# Designing a minibinder against an ABC transporter ATP-binding protein

This site on a Bacillaceae ABC transporter ATP-binding protein mixes aromatic and aliphatic side chains with polar groups across strands, loops and a helical surface. A binder has to cover the nonpolar parts while replacing the hydrogen bonds that buried polar groups would otherwise make with water.

Target sequence: MEVAANQTDCICVVFVFQKTEQTEEVHLNSAQLTALLNAKQVWIERFSSKLKIESTVWSYGNNKVSFQIYLK

Starting binder, with 73 residues in three helices: MSEEVREMMRQMISTFAKILAGVKNREEARRLLRELRREFERLEREGASPEEVLRVGNRHADKLVELIRRDAS

All structures and binding effects here were computed, not measured. Each trial altered the template, meaning the best design so far, and changes were carried forward only where stated. Residues belong to the binder unless marked as the target's.

## Trial 1: M8T, Q11Y, D62T, I68H

These changes were predicted to weaken binding. Y11 reached target W58 but lost glutamine's hydrogen bond to the target V65 backbone. T8 gave up target Y60, H68 gave up target N38, and T62 lost a marginal contact. No single loss could be blamed.

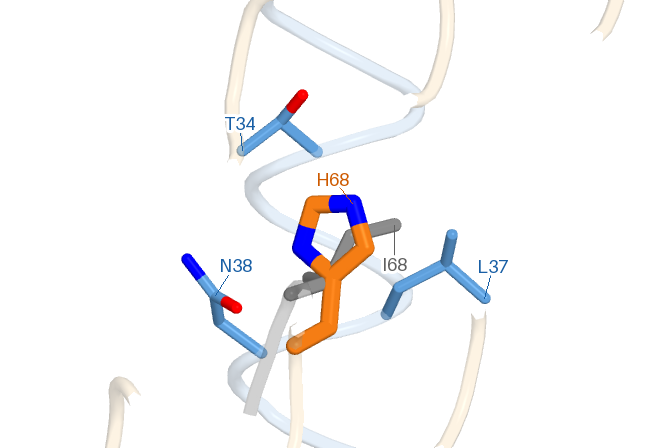
I68H beside target T34, L37 and N38, with the old side chain gray, the new one orange and target residues blue. Dashes in these pictures mark polar contacts in a single prediction; a bond that most other predictions lack is treated as absent in the text.

## Trial 2: G22V, P50Y

The variant was predicted to bind better and became the template. V22 rested against target S30, which glycine had only grazed. Unlike proline, Y50 lay against target Y60 and hydrogen-bonded to its backbone. Q11 also gained a bond to the target N63 backbone. Either larger side chain may have helped by extending the interface.

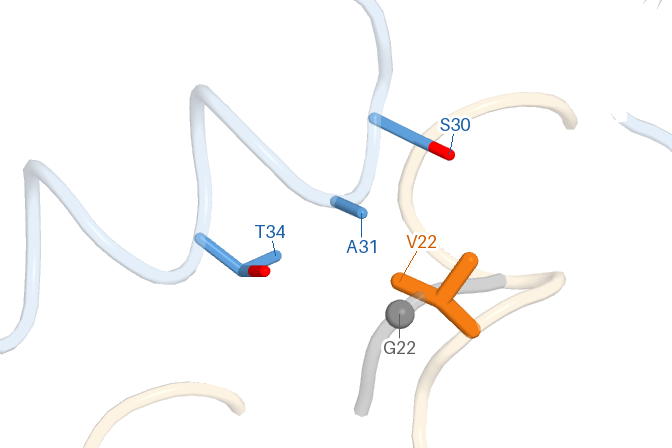
G22V beside target S30, A31 and T34.

## Trial 3: E7N, F16M, Y50P

This set was inferior by the score. P50 touched target Y60 without tyrosine's hydrogen bond, M16 only brushed target W58, and N7 made no lasting contact. Q11 also lost its bonds to the target backbone, so poorer hydrogen bonding was a plausible cause.

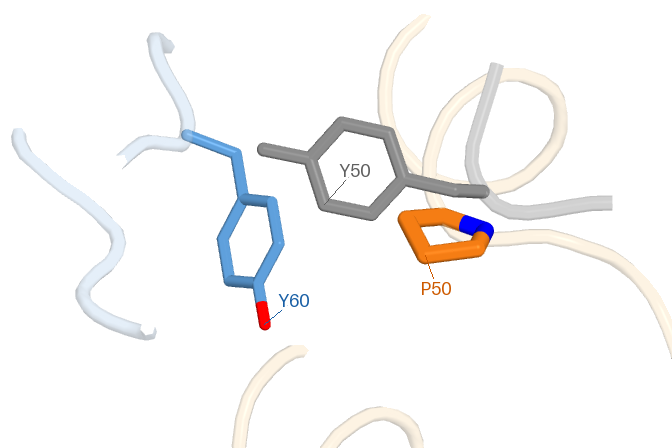
Y50P beside target Y60.

## Trial 4: T15Q, K18L, L36F, A61H

Together these were predicted to strengthen binding, and all entered the template. Q15 exchanged threonine's packing for hydrogen bonds to target W58 and the target V65 backbone. Where alanine had met only target W58, H61 also reached target F67 and hydrogen-bonded to target T56 and V57.

F36 brought helix 2 against target W58, while L18 traded a bond to the target C10 backbone for contact with target D9. The longer polar side chains probably suited the strands' available backbone groups, although no change was tested alone.

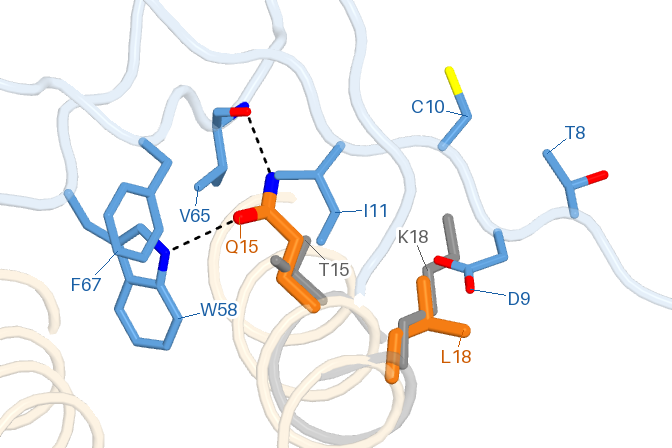
K18L and T15Q among target D9, C10, I11, W58 and V65.

## Trial 5: Q11M, I19V

The pair was predicted to weaken binding greatly. M11 still lay against target K64 and V65 but lacked the amide that had bonded to the backbone. V19, one carbon shorter, lost isoleucine's close fit with target I11, L33 and F67. Either loss could have mattered.

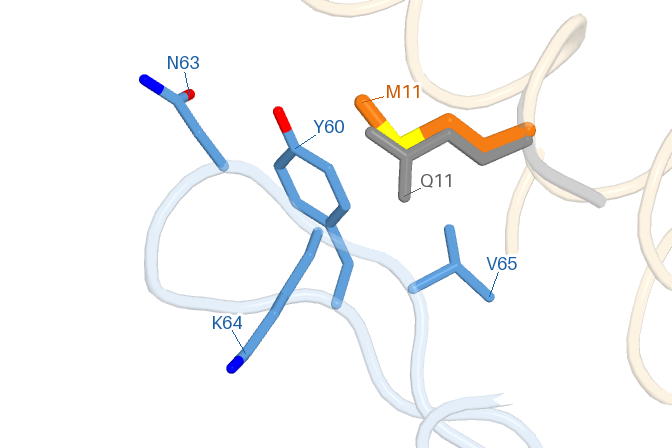
Q11M beside target N63, K64 and V65.

## Trial 6: I19A, F36L

This variant was predicted to bind far worse. A19 fell short of the hydrophobic patch formed by target I11, L33 and F67, and L36 only skimmed target W58. Shrinking both side chains probably left nonpolar surface poorly covered.

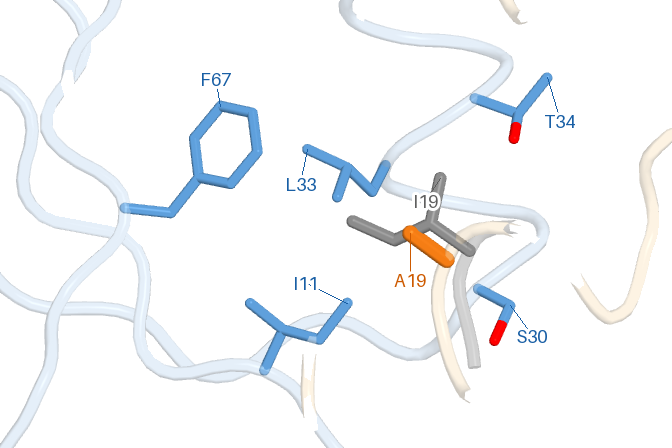
I19A beside target I11, L33 and F67.

## Trial 7: F16L, L18F, L54N, A72M

These changes were expected to hurt. F18 spread beyond target D9 onto target C10, I11, N29 and S30, while the other changed positions kept their contacts. Y50 lost its bond to the target Y60 backbone, but the contacts offered no clear explanation overall.

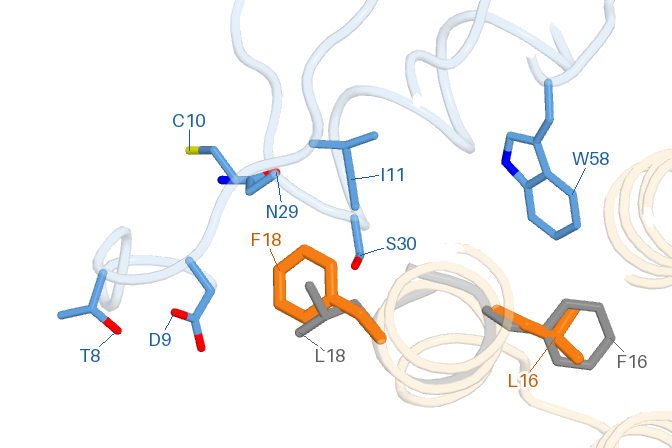
L18F and F16L among target D9, I11, N29, S30 and W58.

## Trial 8: Q15W, I68S

The result was far inferior by the score, and the binder could not be placed reliably. Q15 had hydrogen-bonded to target W58 and V65, and I68 had met target L37. A bulky indole may have crowded the first site, while serine offered the second little nonpolar surface.

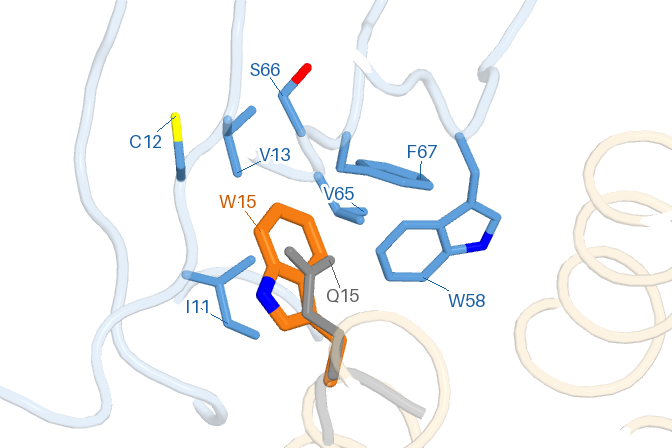
Q15W beside target I11, W58, V65 and F67.

## Trial 9: L18Y, Y50I, N58I

Binding was predicted to weaken sharply, with no dependable model of the complex. In the template, L18 touched target D9, and Y50 and N58 bonded to the backbone of target Y60 and W58, respectively. Isoleucine side chains cannot hydrogen-bond, which may have contributed.

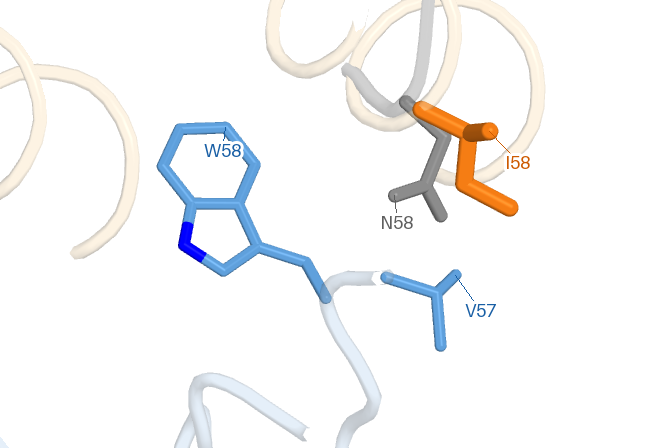
N58I beside target V57 and W58, with the variant laid onto the template's pose.

## Trial 10: Q15T, F16M, V22S, H61K

The design was predicted to bind worse. T15 returned to packing without glutamine's hydrogen bonds, and K61 held target T56 but lost target V57. S22 exchanged packing for a bond to target S30, while M16 stayed on target W58. A thinner polar network along the strands was a possible cause.

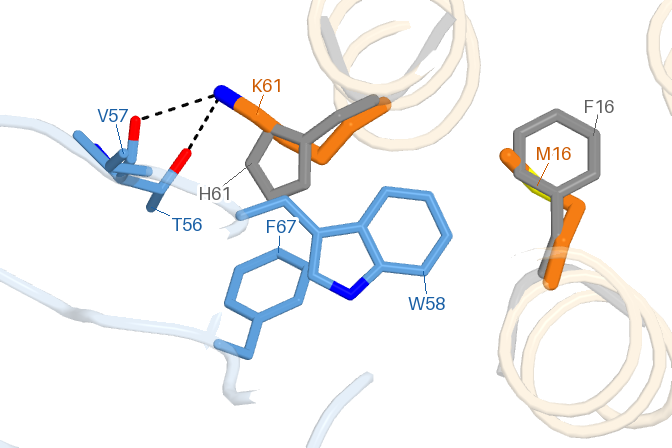
H61K and F16M among target T56, V57, W58 and F67.

## Trial 11: Q11A, L18K, V22E, Y50P

This combination was expected to hurt badly. A11 and P50 lost the bonds to the backbone of target N63, V65 and Y60, and K18 sat only loosely near target D9. E22 added a hydrogen bond to target S30, apparently too little to compensate.

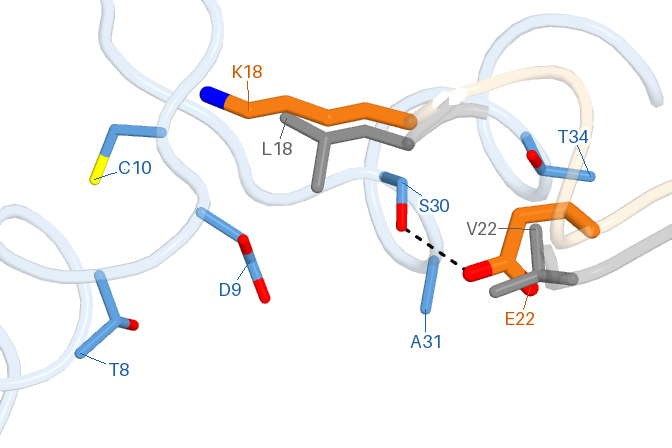
L18K and V22E among target D9, C10, S30, A31 and T34.

## Trial 12: L18Y, I68Q

The variant was predicted to bind much worse, and its position on the target was uncertain. L18 had contacted target D9, and I68 target L37. A polar amide may suit that target leucine poorly, but no reliable new contacts were available to separate the effects.

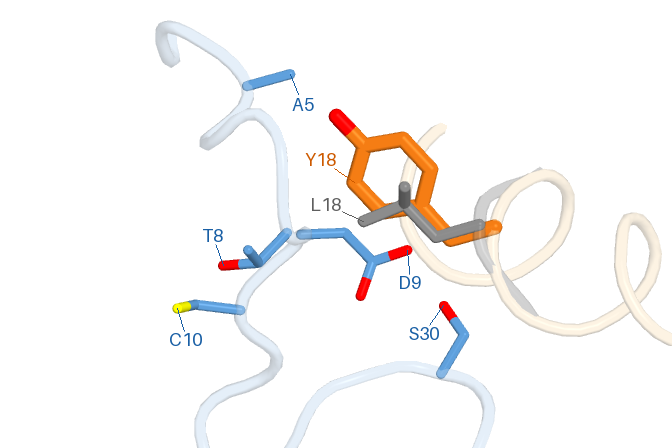
L18Y beside target D9, C10 and S30.

## Trial 13: E7D, L18I

Predicted binding was about unchanged, so the template stayed. D7 hydrogen-bonded to target Y60, which glutamate had hardly reached. I18 added contact with target I11 but lost the bond from its own backbone to target S30. The effects may have cancelled, or each may have been small.

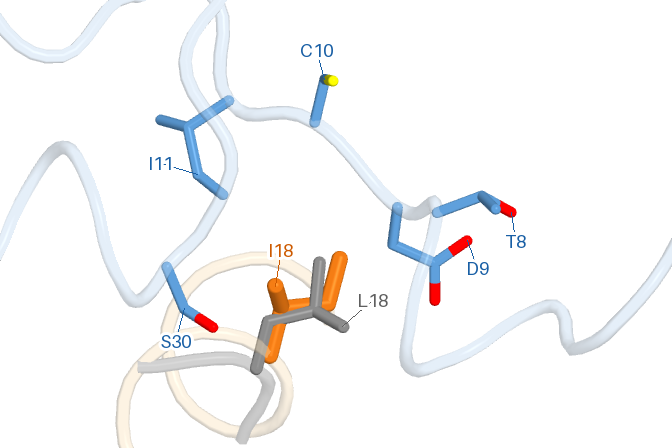
L18I beside target D9, I11 and S30.

## Trial 14: E7D, F16M, V23I

This variant was superior by the score and became the template. D7 again bonded to target Y60, M16 kept phenylalanine's contact with target W58, and loop position 23 remained off the interface. On helix 3, L64 gained contact with target W58, I68 with target T34, and R69 a bond to the target L37 backbone. The helices may have seated better, but no change could be credited alone.

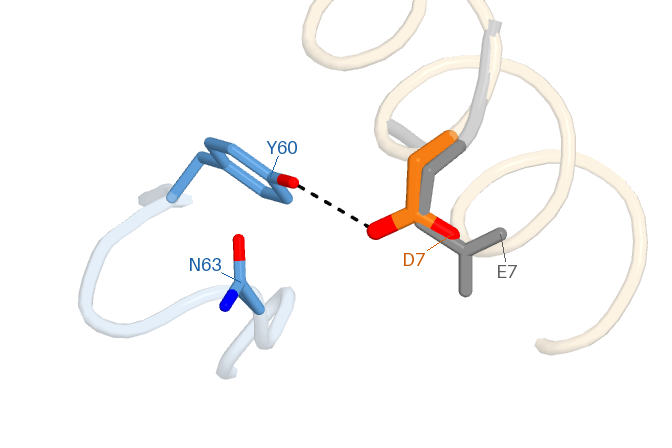
E7D beside target Y60 and N63.

## Trial 15: Q11D, I19V, L64A

These changes were predicted to weaken binding severely. D11, shorter and lacking an amide donor, lost the bonds to the target N63 and V65 backbone. V19 again withdrew from the hydrophobic patch, and A64 no longer reached target W58. Each side chain seemed too short for its former role.

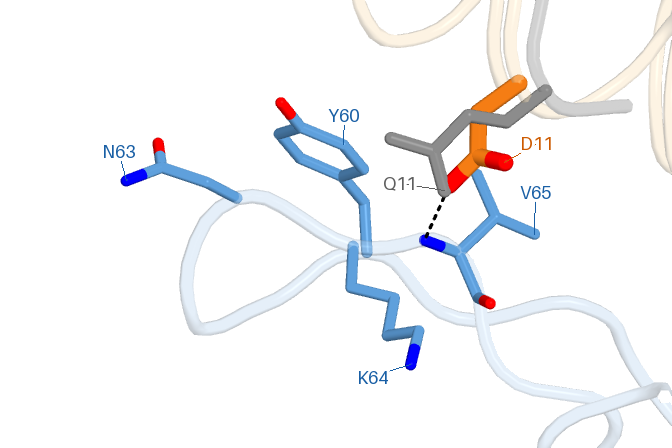
Q11D beside target N63, K64 and V65.

## Trial 16: E3A, L18Q, K24R, D62K

The variant was about level by the score and was not kept. Q18 replaced contact with target D9 by a bond to the target C10 backbone, while H61 lost its bond to the target T56 backbone. A3, R24 and K62 lay clear of the target, which may explain their tolerance.

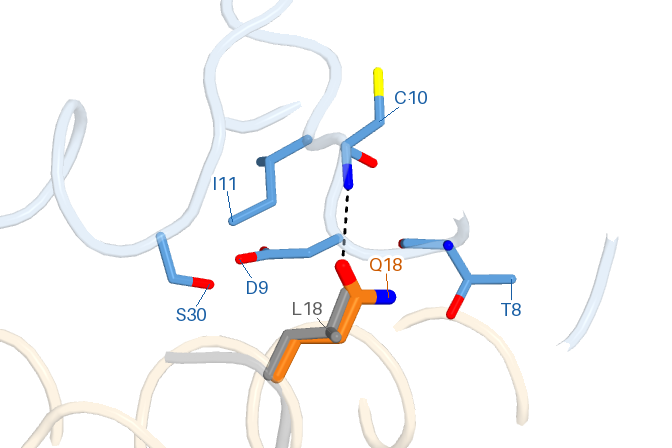
L18Q beside target D9, C10 and S30.

## Trial 17: M8L, Q11L, N58F

The set was expected to hurt greatly, and it yielded no trustworthy arrangement of the complex. M8 had rested on target Y60, while Q11 and N58 had bonded to the target backbone. Replacing both amides with hydrocarbon probably deprived those backbone groups of partners.

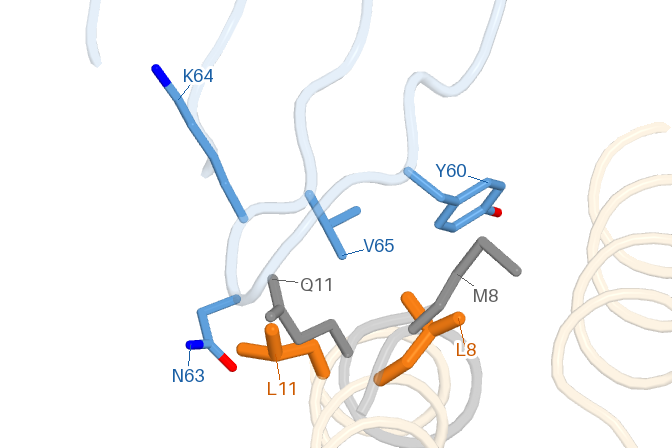
Q11L and M8L among target Y60, N63, K64 and V65.

## Trial 18: E4D, L18F, L54F, L64Y

This design was predicted to bind far worse. The rings reached more surface: F18 added target C10, I11 and N29, F54 target W58 and S59, and Y64 target F67. D4 swapped packing for a bond from its backbone to target Y60, but positions 7, 18 and 61 lost hydrogen bonds. The added bulk may have disturbed the polar fit.

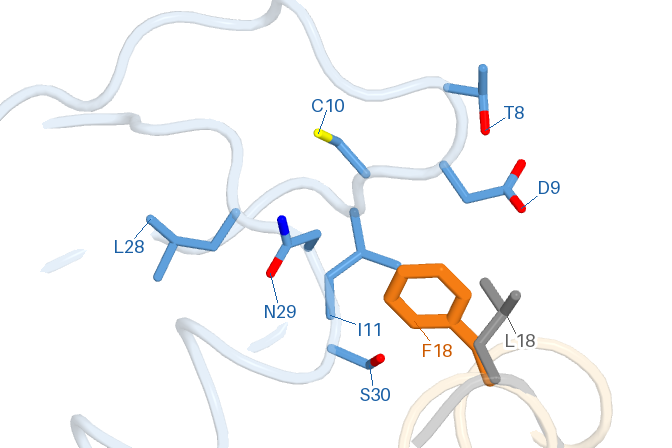
L18F beside target D9, C10, I11, N29 and S30.

## The final design

The best design came from trial 14 and was predicted to bind far better than the start. It carried E7D, T15Q, F16M, K18L, G22V, V23I, L36F, P50Y and A61H.

Final sequence: MSEEVRDMMRQMISQMALILAVIKNREEARRLLREFRREFERLEREGASYEEVLRVGNRHHDKLVELIRRDAS

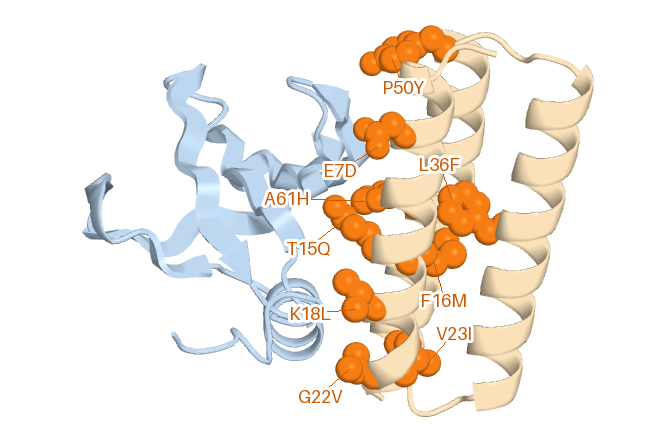
The final complex, with the target pale blue, the binder pale orange and side chains that differ from the start as orange spheres.

## What this target wants from a binder

The predictions favored polar side chains able to reach the backbone in and beside the target's strands: Q11 for target N63 and V65, Q15 for target V65, N58 for target W58, and H61 for target T56 and V57.

Around these, they favored fitted nonpolar packing. I19 covered target I11, L33 and F67, while M12, M16, F36 and L64 surrounded target W58. V22 and I68 met the target's helical surface. Target Y60 took packing from M8 and Y50 and a hydrogen bond from D7.

Because changes came in groups, these preferences remained inferences. The predictions argued against removing the amides at 11, 15 or 58, shortening I19, replacing Y50, making position 68 polar, or putting an aromatic ring at 18, even where the ring touched more of the target.